# Fitting a nanobody to dihydrolipoamide dehydrogenase

One glutamine, on a strand of the target, meets all three CDR loops of the starting nanobody. The target is dihydrolipoamide dehydrogenase from Flavobacteriia, and the site also takes in neighboring strands, loops and a short helix.

Target sequence: MKKILLLLVIAAGFSACEGDQGPPGFDGVNIVAQSFETTVNFSAPDYSVLVPYPNNITVFPNDMTLAYILFDQVPGNNGGLVDVWRLLPQTLYTDFGEFQYNYDFTNGDATLFLDGPASTDFNNLTTADLNNQTFRIVILPAELANNPLLDVTDYEAVMNLANLNNSDIIKIEN

Starting nanobody: EVQLVESGGGLVQAGGSLRLSCVASGIDIDTRGMAWYRQPPGNERDWVATIFKYSPNYADSVKGRFTVSRDNAKNTLYLQMNSLEPEDTATYYCWDSDSKIWGQGTLVTVSS

Computed backbone of the complex, before any changes:
Amino acid sequence: MKKILLLLVIAAGFSACEGDQGPPGFDGVNIVAQSFETTVNFSAPDYSVLVPYPNNITVFPNDMTLAYILFDQVPGNNGGLVDVWRLLPQTLYTDFGEFQYNYDFTNGDATLFLDGPASTDFNNLTTADLNNQTFRIVILPAELANNPLLDVTDYEAVMNLANLNNSDIIKIEN
Amino acid sequence: EVQLVESGGGLVQAGGSLRLSCVASGIDIDTRGMAWYRQPPGNERDWVATIFKYSPNYADSVKGRFTVSRDNAKNTLYLQMNSLEPEDTATYYCWDSDSKIWGQGTLVTVSS
């Protein structure tokens, strides 16, 4: 906890290393992480979906953009299912070969897409692979992304470090 | 509106088999996880089996005896129950994770 708190405080001091823009103080720079959820359908020929960021989200050039896919749902303690999130890229191994869910991003959007070796024929994919695939996009400020304790493959650790609540995630239609 | 309707329950002798069905309307069952739960008389509802995409999962007490599956063309979730034991006596419920809707349940009674 003290190491994590020290790292967060040191982030303000390290702002001066990012060129001649010394920090204007904390009033113009927000170290709050941002997130949203989107559900998409992939289709031929591109198997690719461009997802503009919601209007209330501002992405800065040094932010880290992470994407997680809803990979599984497993039993919880009280009669519901618990969502299992996995970091992209996520490879699936099928009877006809392998493919992956992948992404790239700009300051204004993220693109979600399917990728794989040329030997994998995407015509064999089914609605379970293509339709209603749910993703969470998490945008971390550089200071949080550089935390040496962060394991980005651990979705809950990322959300806890980012001070993001699963119940507060904005869901968008795409 | 979303509806889940279970059927196929009944009285069966120990060692017997039953297949439960859950017909869904108002939703497409291949989108998120679906599950079977059961409520033994006088007890809380227990998880039995889940299916998400290609992945079934089972409670230890039913593993090897029960099989969950679905037929997307019929929008129907199934639970094949083999080698039934008196402890399997319960009302069985279908549940959809997206809508969070429960079916009304179907009673399974396993006599010794």

That glutamine is Gln73. Numbering runs sequentially along each chain and follows no antibody scheme. Every structure here is predicted, and every outcome is a model's score of that structure, not a measurement. Each step makes one or more swaps in the parent, the best nanobody so far.

## CDR2 and the strand around Gln73

Q: Binder Phe52 lies against target Leu70, Phe71, Asp72 and Gln73. What does Phe52Leu do?

A: The variant is far inferior by the score. The model cannot place it reliably on the target. Leucine is still hydrophobic, so the strand probably needs the broad, flat face of the ring.

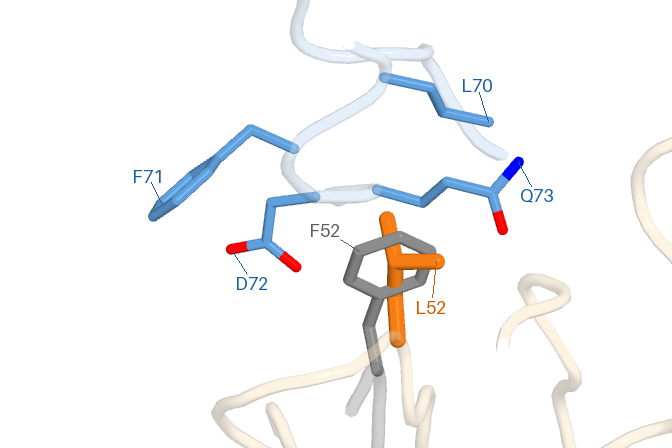
Phe52Leu beside target Leu70 through Gln73, with the old side chain gray, the new one orange and target residues blue. The close-ups each come from a single predicted structure, whose polar contacts are dashed; only those that persist from model to model count as bonds in the text.

Q: Binder Gly33, through its backbone, and Ser97 both hydrogen-bond to target Gln73. Phe52 covers the strand, while Tyr54 bonds to target Thr126 and rests on Ala128. How do Gly33Ala, Phe52Thr, Tyr54Phe and Ser97Arg fare together?

A: By the score, the set is inferior. The nanobody shifts, Phe54 takes over the patch that Phe52 leaves, and Arg97 forms a salt bridge with target Asp83. The patch seems to attract an aromatic ring, but no single swap can be blamed.

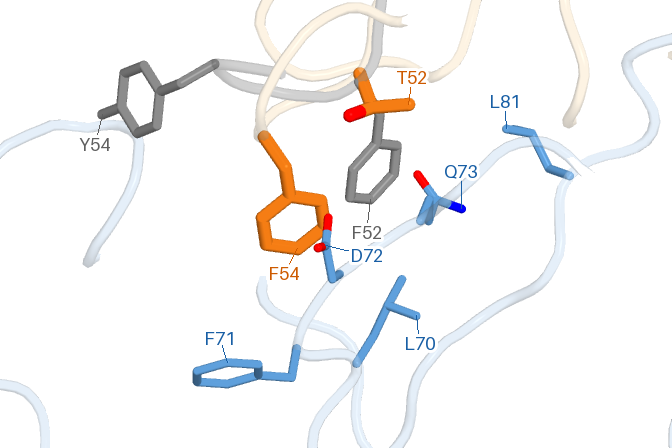
Tyr54Phe and Phe52Thr near target Leu70 through Gln73 and Leu81, with the old binder laid onto the new pose.

## From the short helix to the strands

Q: In CDR1, Asp30 hydrogen-bonds to Thr127 on the target helix. What follows from Asp30Ala?

A: This design is superior by the score and becomes the parent. Ala30 only grazes Thr127 and Ala128, but binder Asp28 now bonds to Thr127. Binder Thr31 also settles against Thr127 and gains a backbone hydrogen bond to target Asn132. A small, neutral side chain may let the whole loop sit better.

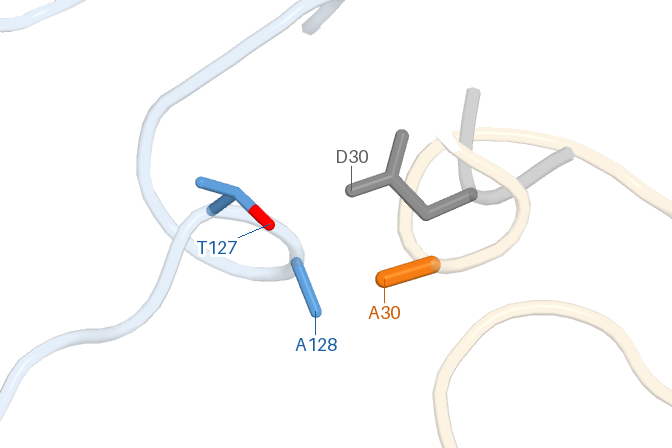
Asp30Ala beside target Thr127 and Ala128.

Q: Binder Thr31 now touches target Thr127, Asn131 and Asn132, and Gly33 bonds to Gln73. In CDR2, Thr50 rests on target Leu81 and Asn57 on Pro75. What comes of Thr31Ser, Gly33Glu, Thr50Trp and Asn57Ile?

A: The combination is far inferior by the score, and no dependable pose emerges. Crowding at positions 33 and 50 is plausible, though this step cannot separate the swaps.

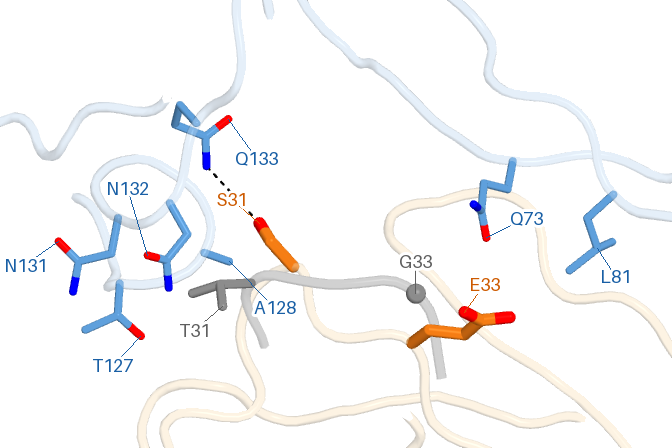
Thr31Ser and Gly33Glu among target residues including Gln73, Leu81, Thr127 and Asn132.

Q: Ser55 in CDR2 only brushes target Asp72. How does Ser55Asn compare?

A: It proves superior by the score, so Asn55 joins Ala30 in the parent. Asparagine lies against Asp72 and hydrogen-bonds to the backbone of target Phe71. Its amide probably spans a gap too wide for serine.

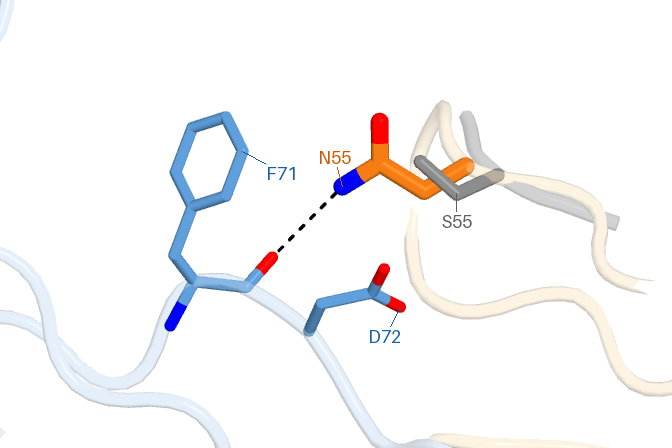
Ser55Asn beside target Phe71 and Asp72.

## The Asn132 loop and the helix beside it

Q: Arg32 in CDR1 makes glancing contact with target Asn132. What happens when Arg32Glu reverses its charge?

A: The result is inferior by the score. Glu32 finds no lasting partner, and binder Asp28 and Thr31 lose hold of target Thr127. Thr31 also trades its backbone bond to Asn132 for a side-chain one. Another negative charge near Asp28 may unsettle CDR1.

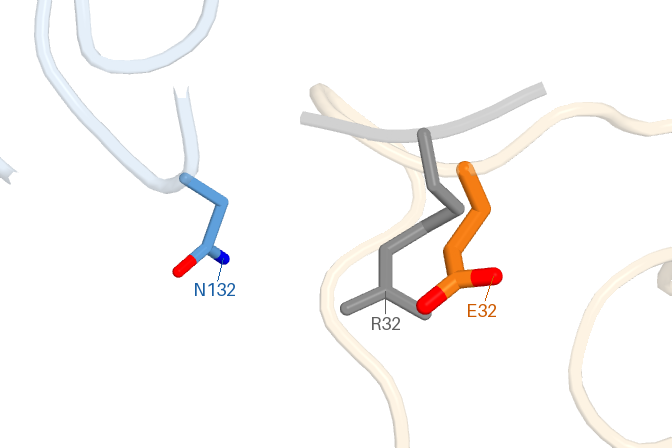
Arg32Glu near target Asn132.

Q: Asp98 in CDR3 hydrogen-bonds to target Asn132. What is the effect of Asp98Glu?

A: The score is about level, and the parent keeps Asp98. Glutamate makes the same bond, which suggests that either acid can reach.

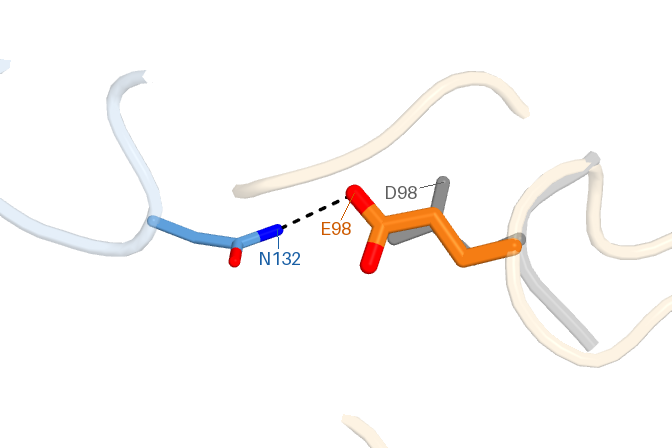
Asp98Glu beside target Asn132.

Q: Binder Thr31 sits among target Thr127, Asn131 and Asn132, with its backbone bonded to the last. Where does Thr31Tyr lead?

A: It gives a design far inferior by the score. Tyrosine touches the same residues and bonds to Asn131, but the backbone bond is gone. So are the bonds from binder Asp28 to Thr127 and from Asp98 to Asn132. The ring is probably too bulky for those neighbors to stay in place.

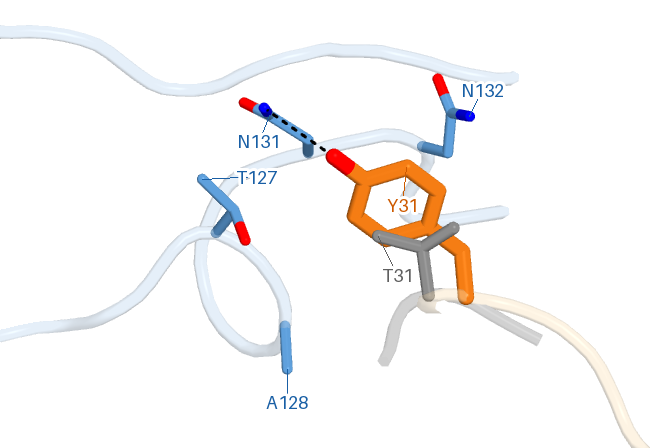
Thr31Tyr among target Thr127, Ala128, Asn131 and Asn132.

Q: In the current parent, Ala30 rests on target Ala128. How does Ala30Glu fare?

A: By the score it is inferior. Glu30 bonds to target Thr126, Thr127 and the backbone of Ala128, yet binder Asp28, Thr31 and Asn55 each lose a hydrogen bond. Like the original aspartate, this acid seems to claim Thr127 at the expense of Asp28.

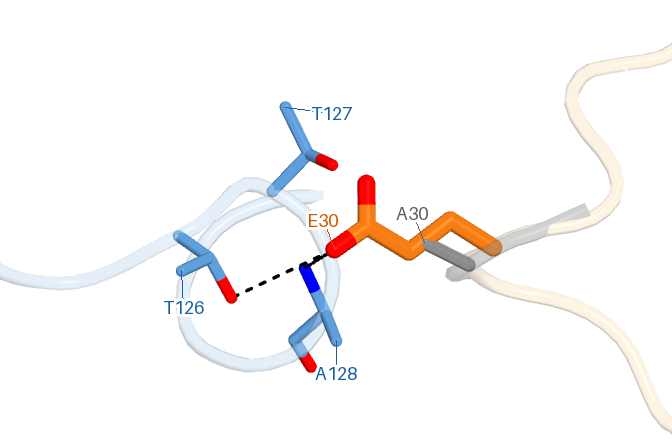
Ala30Glu beside target Thr126, Thr127 and Ala128.

## CDR2 around Asp72

Q: Binder Phe52 covers the strand, Lys53 bonds to target Gln133, Asn55 to the Phe71 backbone, and Asp98 to Asn132. What do Phe52Asp, Lys53His, Asn55Ser and Asp98Glu do together?

A: They leave the design far inferior by the score, without a trustworthy pose. Replacing the ring with an acid near target Asp72 is a likely cost, as is giving up Asn55, but the share of each is unknown.

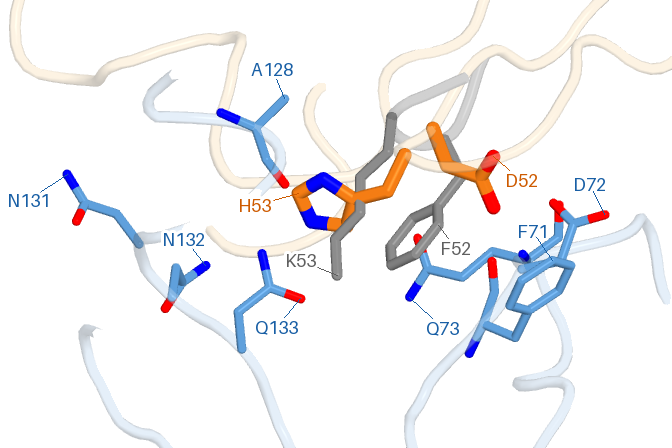
Phe52Asp and Lys53His laid onto the earlier design's pose, near target residues including Phe71, Asp72 and Gln133.

Q: Binder Asn55 leans on target Asp72 while bonding to the Phe71 backbone. What does Asn55Lys bring?

A: Lysine is inferior by the score. It forms a salt bridge with Asp72 but gives up the backbone bond. A flexible charge pair, competing with water, may be worth less here than a well-placed amide.

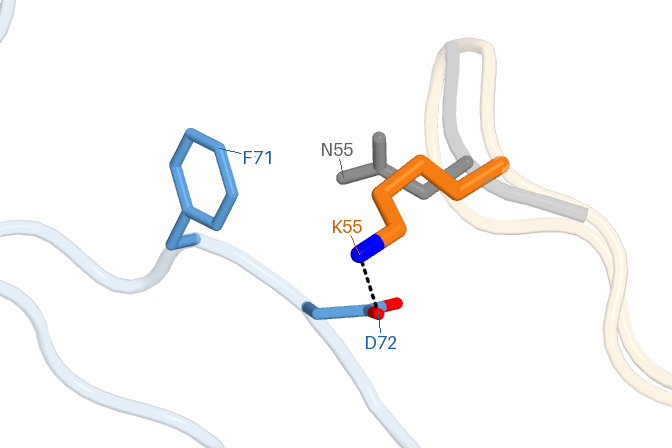
Asn55Lys beside target Phe71 and Asp72.

Q: Binder Thr31 meets the helix and Asn132 loop, and Phe52 the strand. Tyr54 now rests on target Leu92 and bonds to Asp129, while binder Asn57 bonds to Asp72. What about Thr31Val, Phe52Leu, Tyr54Trp and Asn57Lys?

A: This variant is far inferior by the score. Trp54 spreads over more of the target and Lys57 pairs with Asp72. However, Val31 retains only Asn132, Leu52 misses Phe71, and binder Asp28 and Asn55 lose their bonds. Phe52Leu, costly alone in an earlier parent, probably contributes.

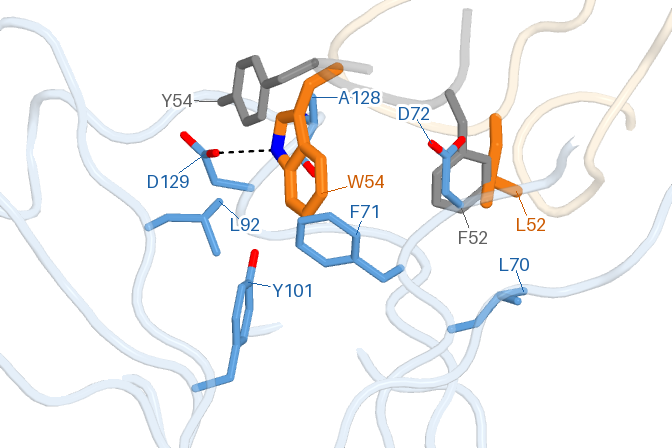
Tyr54Trp and Phe52Leu among target residues including Leu70, Phe71, Leu92, Tyr101 and Asp129.

## CDR1 and its neighboring loops

Q: Binder Ala30 touches target Ala128, Asn55 holds Phe71 and Asp72, and binder Arg32 and Asp98 both reach Asn132, the arginine only faintly. How do Ala30Val, Arg32Ile, Asn55Phe and Asp98Glu turn out?

A: The score marks them as far inferior. Val30 still meets Ala128, Ile32 skims Gln73, and Glu98 has no stable contact. Phe55 lies on the strand without bonding to it, and the Asp28 bond to target Thr127 disappears. The lost polar contacts may add up.

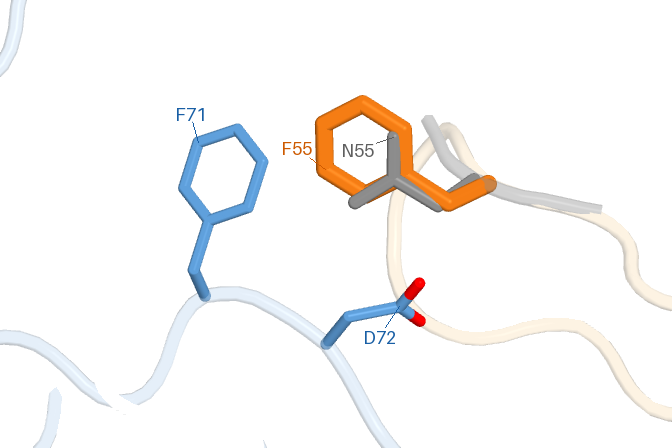
Asn55Phe beside target Phe71 and Asp72.

Q: Binder Ala30 and Thr31 sit against the helix, Gly33 lightly touches target Gln73, and Tyr54 meets Leu92 and Asp129. What results from Ala30Gly, Thr31Val, Gly33Pro and Tyr54Leu?

A: The design comes out far inferior by the score, and its placement is too uncertain to read contacts. Glycine loosens a backbone and proline restricts it, so CDR1 may change shape, though the other swaps could also matter.

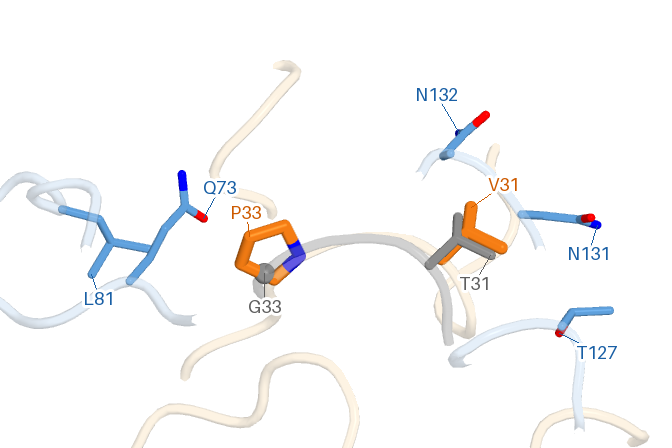
Thr31Val and Gly33Pro near target Gln73, Leu81, Thr127, Asn131 and Asn132.

Q: Binder Asp28 hydrogen-bonds to target Thr127. What does Asp28Thr change?

A: By the score, this single swap is far inferior. Thr28 has no steady partner, and target Asn132 loses its bonds to binder Asp98 and the Thr31 backbone. The carboxylate appears to position this side of the nanobody in a way that the shorter hydroxyl cannot.

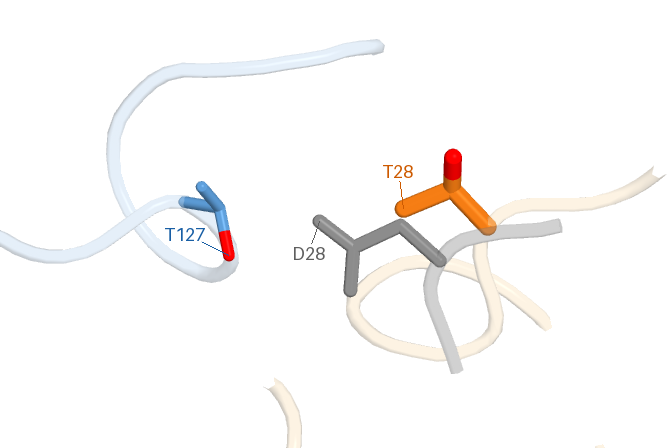
Asp28Thr near target Thr127.

## CDR2 between Asp129 and Val74

Q: Binder Tyr54 contacts target Leu92 and Asp129, and Asn57 bonds to Asp72. Binder Pro56 and, in CDR3, Lys100 make no lasting contact. What is the outcome of Tyr54Arg, Pro56Ile, Asn57His and Lys100Gln?

A: The set is superior by the score, and all four swaps enter the parent. Arg54 rests on target Thr94 and forms a salt bridge with Asp129. His57 keeps the Asp72 bond and adds packing against Asp72 and Val74, while Ile56 and Gln100 have no steady partners. CDR1 lets go of Thr127, and Thr31 now bonds to Asn132 through its side chain. A better match to the two target acids may explain the gain, but no swap is tested alone.

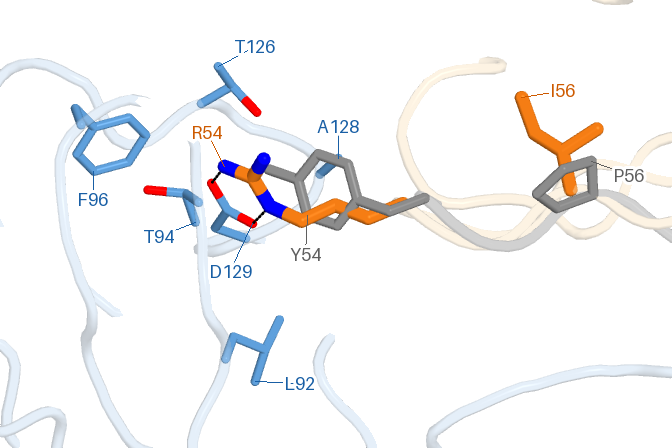
Tyr54Arg and Pro56Ile with target residues including Leu92, Thr94, Phe96 and Asp129.

Q: Binder His57 bonds to target Asp72 and lies against Val74. How does His57Tyr compare?

A: Tyrosine is inferior by the score, so histidine stays. Tyr57 keeps those contacts and reaches Pro75, and binder Asn55 gains a bond to Asp72. Meanwhile, Lys53 loses its packing against target Gln133 and Ser97 its bond to Gln73. The larger ring may nudge the nanobody away from those partners.

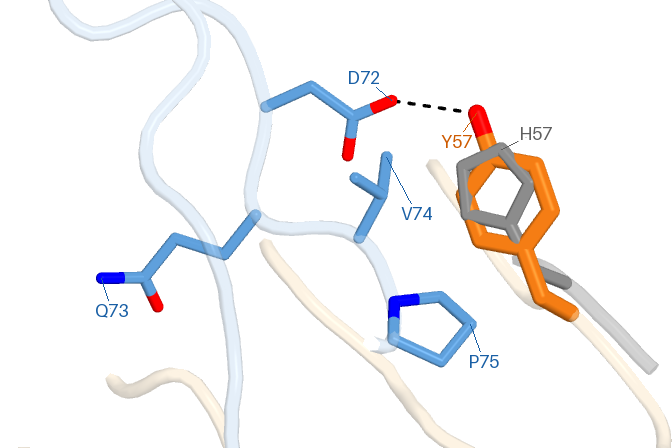
His57Tyr beside target Asp72, Gln73, Val74 and Pro75.

## The whole interface

The best design carries Asp30Ala, Tyr54Arg, Ser55Asn, Pro56Ile, Asn57His and Lys100Gln. It is far superior to the start by the score, and its interface is predicted with confidence.

Final nanobody: EVQLVESGGGLVQAGGSLRLSCVASGIDIATRGMAWYRQPPGNERDWVATIFKRNIHYADSVKGRFTVSRDNAKNTLYLQMNSLEPEDTATYYCWDSDSQIWGQGTLVTVSS

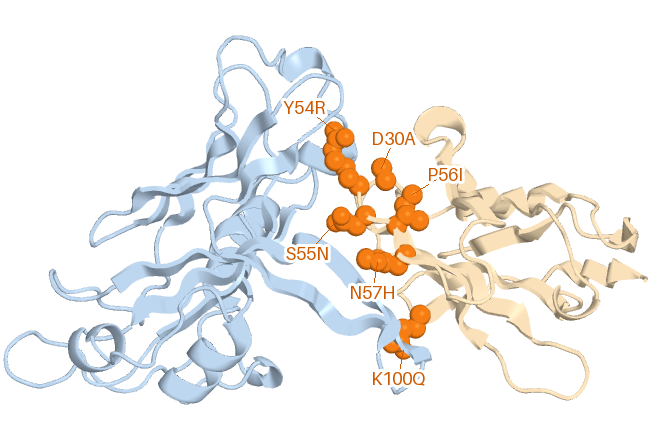
The final complex, with the target pale blue, the binder pale orange and the side chains that differ from the start as orange spheres.

The predictions favor a binder anchored by CDR2. It has an aromatic ring at 52 over target Leu70 through Gln73, an amide at 55 for the Phe71 backbone, and histidine in preference to tyrosine at 57. Arginine at 54 appears to suit target Asp129, although its support comes from a combined step. Binder Tyr37, Trp47, Thr50, Lys53, Trp95 and Ser97 complete the interface, but none is tested alone.

In CDR1, the predictions favor alanine over an acid at 30, compact threonine at 31, and keeping Asp28 and Arg32. They argue against removing the ring at 52, adding bulk at 31, putting glutamate at 32 or lysine at 55, and judging any swap by its new contacts without checking what its neighbors lose.